Side-chain changes in a minibinder against Plexin-2

The target is the IPT/TIG domain of Plexin-2 from Caenorhabditis briggsae.

Target sequence: VSIFSAYPLYGPISGGTRITLYGQNLSSGSRISVTVGGLPCPIERINSSTVLTCLTPSGSSIGKSAKVVVHVDHSQIQLDQPFEYR

Starting binder, 92 residues: HNLKKISKKLYKKLKKIFKKVFKNLLKILKKLEGLPKFADLVDSAKDIAEDGIYQVDAVKNPEEFAPKLKDFKNMVKNITKIIKFILKLIAQ

Computed backbone of the complex, before any changes:
């Protein structure tokens, strides 16, 4: 399982932005979760082996810039670009 | 950080460039539509490109354009990453 990009990487401080993550082997049966700024980004849908979506948490306790981390079983993938709360 | 000042001449030029870039990316993505294995990736990239055209058209002055410049660059970057990923998989 890998994730190579996400979009959009900005949204309101109140949260609830649907971000789309692009990768491969997303439907392989591995346990996948996403965090934004250390808080859960609940997965809305895994659309295919290459696309999933999650809903951003409130950014009020996180700040302007938030790391996007994908957790696959016991591994972590941090995206190269953070999510920007606006 | 975005530039605080964009001349009217530069604004008009950049607006045309980004619209042309998004349209050209859409042409590439339409050629990839014949590959059902990548349909979700292609559809996602097309949605970004179409949104990019819409947002560029919606900007009416340099003051609105300046803060969106980073966002337009990021849209192009993301579409390009998706296309490069598809092409890498085809080459395997």
């Amino acid at each position: 399982v890998s994730i190579f990009s996400a979009y959009p990487l900005y949204g309101p401080i109140s949260g609830g932005t649907r971000i789309t993550l692009y990768g491969q082997n997303l439907s392989s049966g591995s346990r996948i979760s996403v965090t934004v700024g250390g808080l859960p980004c609940p997965i809305e849908r895994i659309n295919s082996s290459t696309v999933l979506t999650c809903l951003t948490p409130s950014g009020s306790s996180i700040g302007k810039s938030a790391k996007v981390v994908v957790h696959v079983d016991h591994s972590q993938i941090q995206l190269d670009q953070p999510f920007e709360y606006r | 950080h975005n530039l605080k000042k964009i001349s009217k001449k530069l604004y008009k030029k950049l607006k045309k460039i980004f619209k042309k870039v998004f349209k050209n990316l859409l042409k590439i993505l339409k050629k990839l539509e014949g590959l059902p294995k990548f349909a979700d990736l292609v559809d996602s990239a097309k949605d970004i490109a179409e949104d990019g055209i819409y947002q560029v058209d919606a900007v009416k002055n340099p003051e609105e354009f300046a803060p969106k410049l980073k966002d337009f660059k990021n849209m192009v970057k993301n579409i390009t990453k998706i296309i490069k990923f598809i092409l890498k998989l085809i080459a395997q």

All structures and binding outcomes here come from computation, not measurement.

The first round tries D71E, which may well bind far less tightly than the starting design, our initial reference. In helix 3 of the binder, D71 packs against the target's Y10 and forms a salt bridge with its R86. The variant yields no reliable complex. Glutamate keeps the charge, so its extra length is the likely problem.

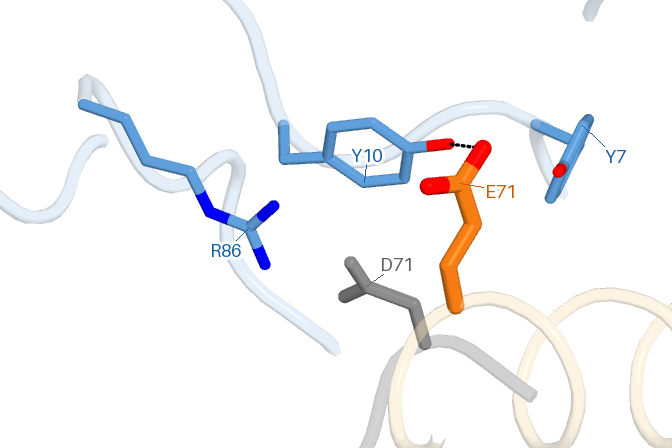
D71E near the target's Y7, Y10 and R86, with the old side chain gray, the new one orange and target residues blue. Here and below, any dashes link polar atoms that lie close in one sampled model; the description keeps to bonds found in a majority of the models.

After I82Y, the binder is predicted to lose much of its affinity. I82, in helix 3, rests against the target's F4 and Y22. With tyrosine there, no convincing pose emerges, perhaps because a large ring cannot fit where a compact aliphatic group sat.

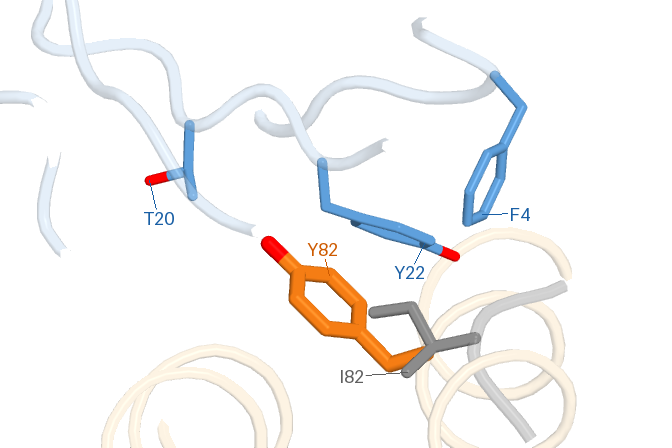
I82Y with the target's F4, T20 and Y22.

L41N is, in the prediction, far worse. L41, in helix 2, packs against the target's Y22 and T50, whereas the variant has no dependable placement. Asparagine is similar in size but polar, and burying its amide without hydrogen-bond partners would be costly.

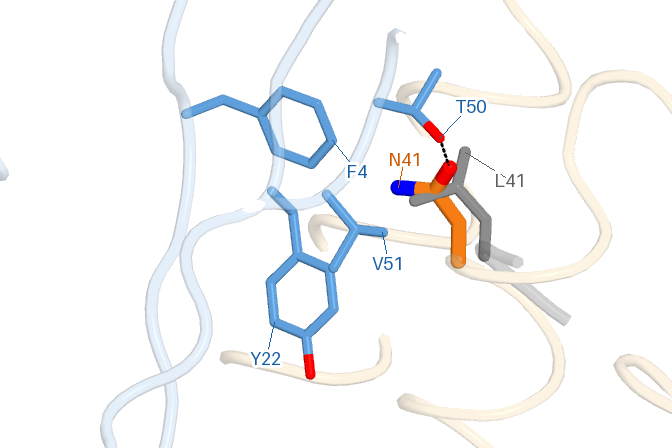
L41N with the target's F4, Y22, T50 and V51.

For I48S+K77Y+K81F, predicted affinity falls sharply. In the reference, I48 of helix 2 lies against the target's Y7. In helix 3, K77 only grazes the target's D80 and Q81, while K81 packs on its F4 and pairs with D80. The variant cannot be placed reliably. Lost packing and a lost charge pair are both plausible causes, but cannot be separated here.

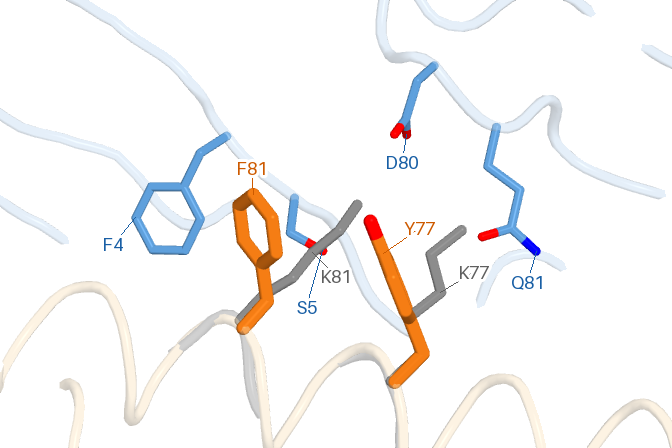
K81F and K77Y, overlaid on the earlier design's pose, with the target's F4, S5, D80 and Q81.

With K81R, predicted binding goes up. Arginine keeps lysine's contacts with the target's F4 and D80, and adds packing on S5 and a hydrogen bond to the F4 backbone. Its broad guanidinium group probably serves the acid and the backbone together. The binder's S44 and N78 also gain hydrogen bonds, to the target's Y22 and A6 backbone respectively. This variant becomes the reference.

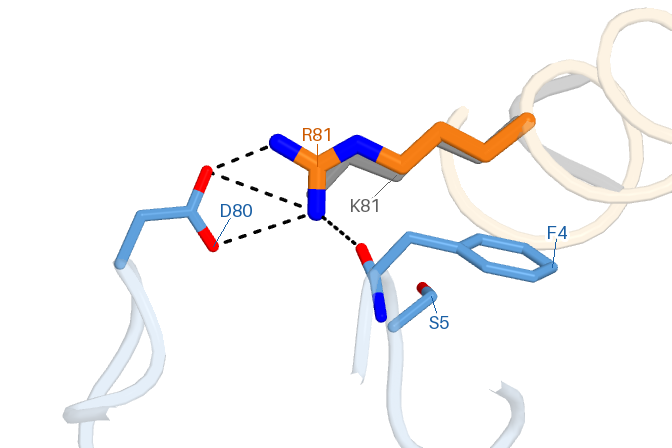
K81R with the target's F4, S5 and D80.

N74T+I82Y+F85I is expected to reduce affinity greatly. Along helix 3 of the reference, N74 hydrogen-bonds to the target's Q81, I82 meets its Y22, and F85 covers its F4 and Q24. No trustworthy complex remains. I82Y was damaging alone, so this says little about the other two substitutions.

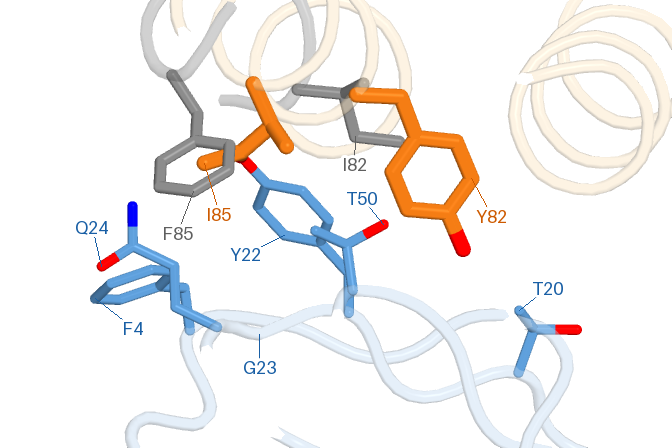
F85I and I82Y with the target's F4, Y22 and Q24.

Taken alone, N78Y may well bind far more weakly than the reference. N78, in helix 3, hydrogen-bonds to the target's S5 and the backbone of A6. The tyrosine variant finds no credible pose, suggesting too little room for a ring this close to the target's strand.

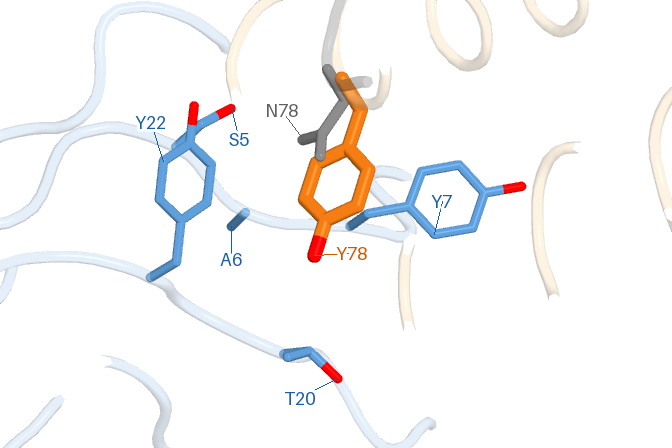
N78Y with the target's S5, A6, Y7 and Y22.

After M75I+I82V+F85I, the binder shows a large predicted loss. These helix 3 residues normally pack on the target's aromatics: M75 on Y7, I82 on Y22 and F85 on F4. The variant's binding mode is unresolved. Shorter side chains may leave gaps, and extra beta-branching may strain the helix, but no single substitution can be blamed.

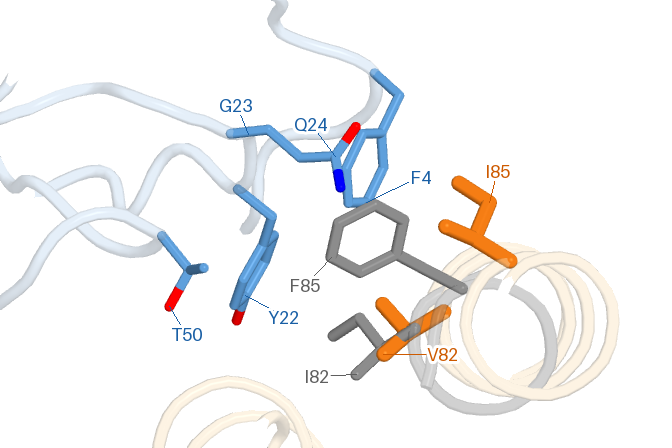
F85I and I82V with the target's F4, Y22 and Q24.

The computed verdict on D71L is far worse, with no reliable pose. Leucine might pack against the target's Y10 as aspartate does, but it cannot form the salt bridge to R86. Together with D71E, this suggests that both charge and reach matter.

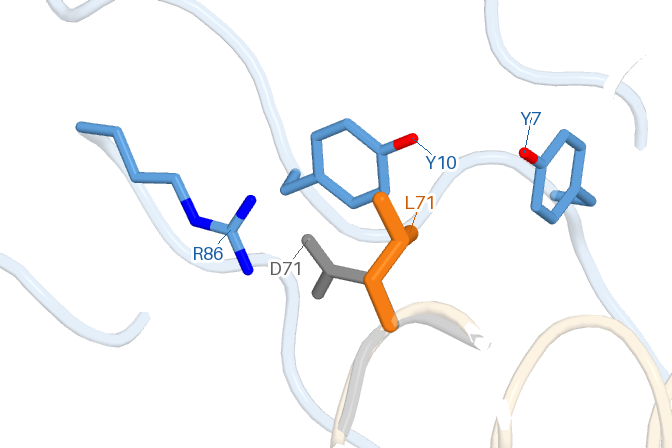
D71L, overlaid on the earlier design's pose, with the target's Y7, Y10 and R86.

D71E returns, now alongside R81, and predicted affinity drops steeply. Again, aspartate's contacts with the target's Y10 and R86 give way to an uncertain complex. The gain at binder position 81 apparently cannot offset the longer acid.

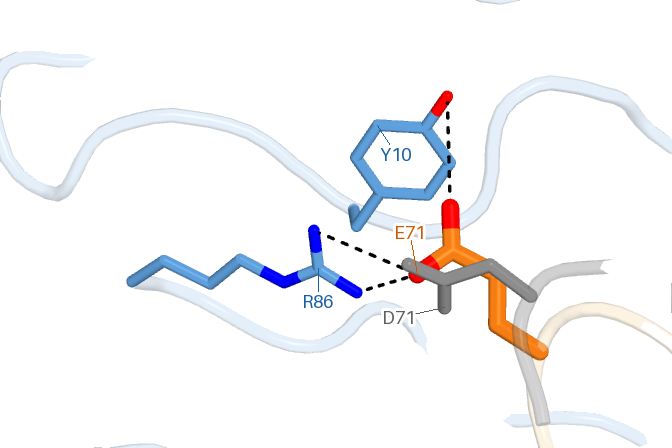
D71E with the target's Y10 and R86.

With F85L, predicted binding goes down. Leucine still touches the target's F4 and Q24, but the binder's S44 loses its hydrogen bond to the target's Y22, and R81 no longer packs on the target's S5. The broader phenylalanine ring may help seat the whole interface. The K81R design remains the reference.

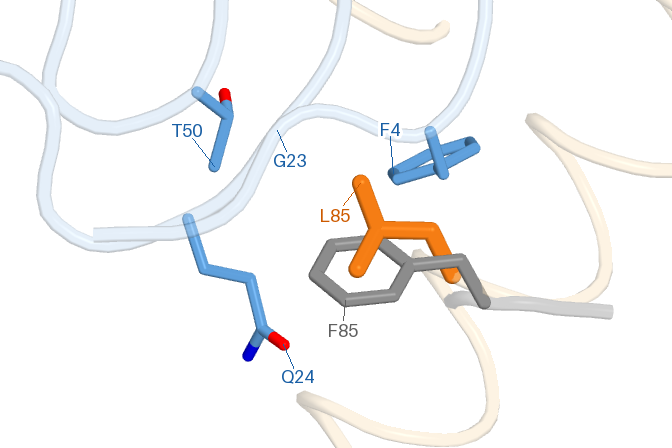
F85L with the target's F4, G23, Q24 and T50.

N74Q is predicted to enhance affinity. Asparagine hydrogen-bonded to the target's Q81; glutamine instead packs against its Y7, L9 and Y10 and hydrogen-bonds to the L9 backbone. The extra methylene seems to bring this patch within reach, outweighing the backbone hydrogen bonds that the binder's N78 and R81 lose. The reference now carries N74Q+K81R.

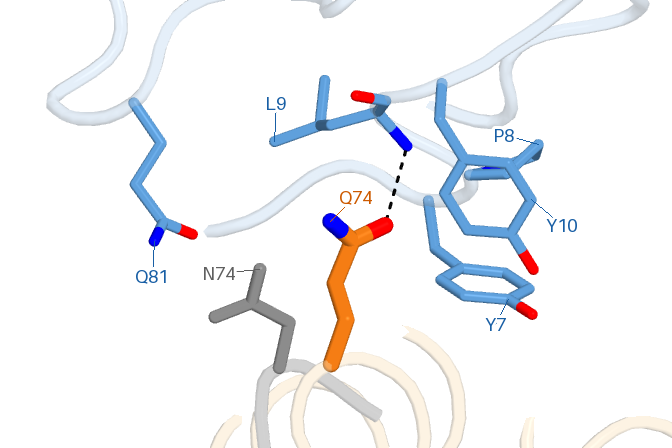
N74Q with the target's Y7, L9, Y10 and Q81.

The N78T variant may well bind about as tightly as the reference. Threonine gives up asparagine's hydrogen bond to the target's S5 but retains the packing that N78 now makes on Y7 and Y22. That bond therefore looks dispensable if a small side chain fills the space. The substitution is not kept in this round.

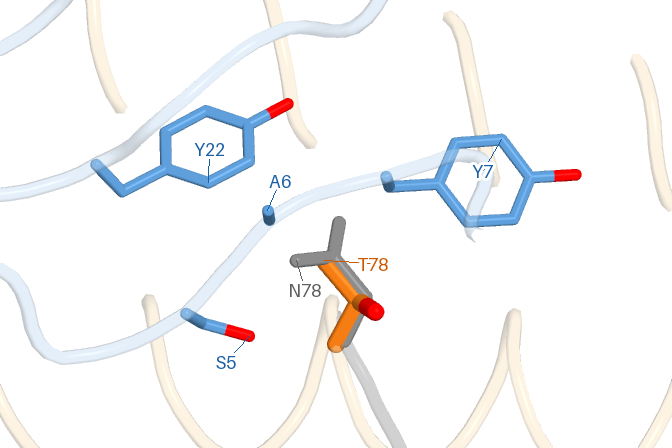
N78T with the target's S5, A6, Y7 and Y22.

After L25Q+N78T+L89Q, the binder shows a predicted gain in affinity. T78 again packs on the target's Y7 and Y22 without bonding to S5. Position 25, in helix 1, makes no lasting target contact before or after, and position 89, in helix 3, only brushes the target's Q24. Elsewhere, the binder's R81 regains its hydrogen bond to the target's F4 backbone, and a close like-charge approach between binder K70 and target R86 disappears. N78T alone was neutral, and the substituted residues' own contacts do not explain the gain. All three enter the reference.

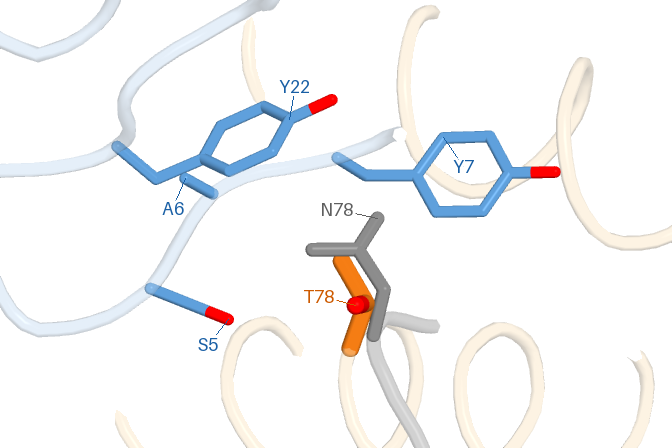
N78T with the target's S5, A6, Y7 and Y22.

T78Y comes out far worse in the prediction. Threonine fits against the target's Y7 and Y22, while tyrosine again leaves no credible complex. Since asparagine and threonine are both accepted, size is the likeliest constraint.

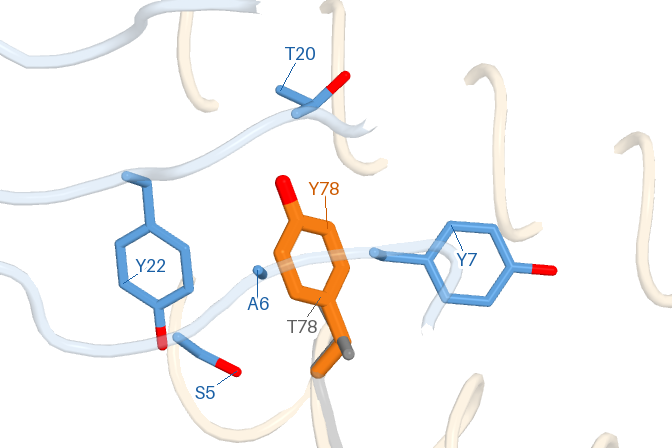
T78Y with the target's S5, A6, Y7 and Y22.

For S44L+K77Y+I82Y, expected affinity is much lower. In the reference, S44 of helix 2 packs against and hydrogen-bonds to the target's Y22, K77 bonds to its Q81, and I82 contacts its F4 and Y22. The variant has no dependable pose. Added bulk may crowd Y22, though I82Y alone could account for the result.

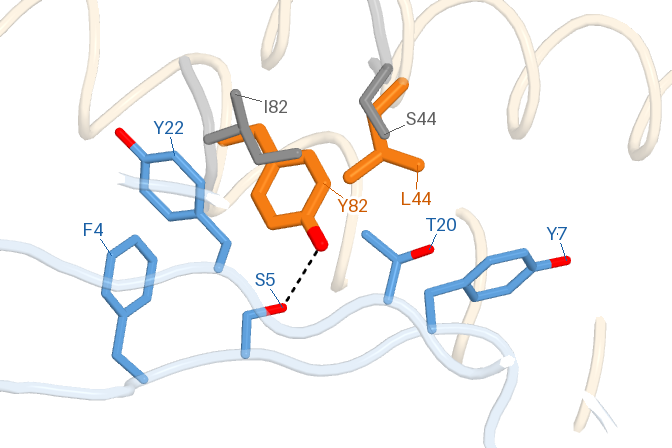
I82Y and S44L with the target's F4, Y7 and Y22.

With I48Q, predicted binding goes down sharply. Glutamine still packs on the target's Y7, as isoleucine did, and even adds a hydrogen bond to Y22, so the contacts alone do not explain the loss. Possibly that bond cannot repay the cost of stripping water from an amide. I48 stays.

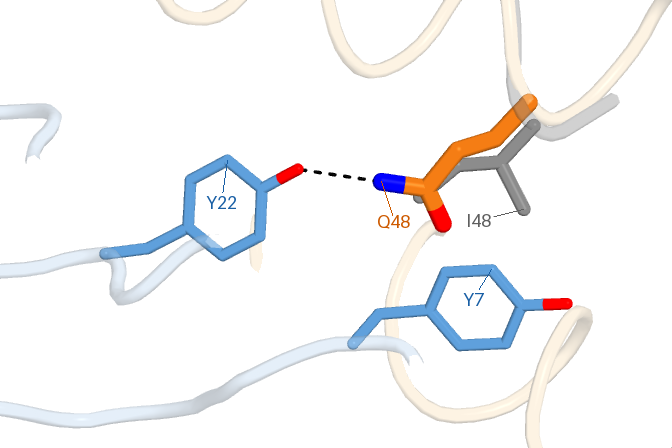
I48Q with the target's Y7 and Y22.

The best design is therefore L25Q+N74Q+N78T+K81R+L89Q. It has a confidently modelled interface and is predicted to bind far better than the start.

Final sequence: HNLKKISKKLYKKLKKIFKKVFKNQLKILKKLEGLPKFADLVDSAKDIAEDGIYQVDAVKNPEEFAPKLKDFKQMVKTITRIIKFILKQIAQ

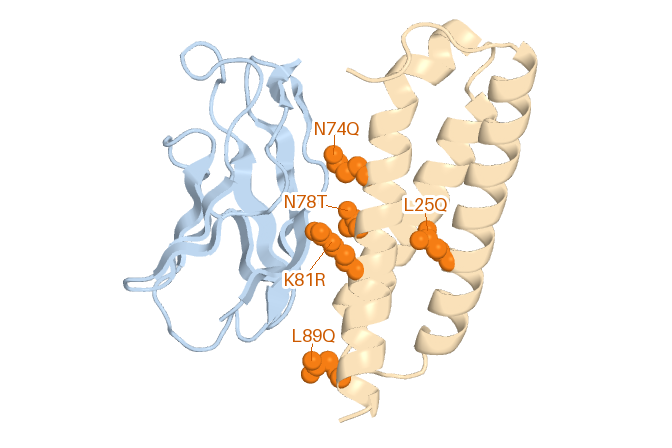
The final complex, with the target pale blue, the binder pale orange and side chains that differ from the start as orange spheres.

The predictions favor a binder that covers the target's F4, Y7 and Y22 with closely fitted hydrophobic side chains from helices 2 and 3. That means L41, I48 and I82, with phenylalanine preferred over leucine at 85, and M75 also resting on Y7. Binder position 78 suits a small residue, either threonine or asparagine.

Around this core, the predictions favor polar residues of the proper reach: aspartate at 71 for the target's R86, glutamine at 74 for its L9 backbone and neighboring tyrosines, and arginine at 81 for its D80 and F4 backbone. The binder's D40, S44, K70 and K77 add contacts to the target's S48, Y22, E84 and Q81 respectively, though none was tested alone. The changes to avoid, according to the predictions, are tyrosine at 78 or 82, polar amides at 41 or 48, and a longer or uncharged side chain at 71.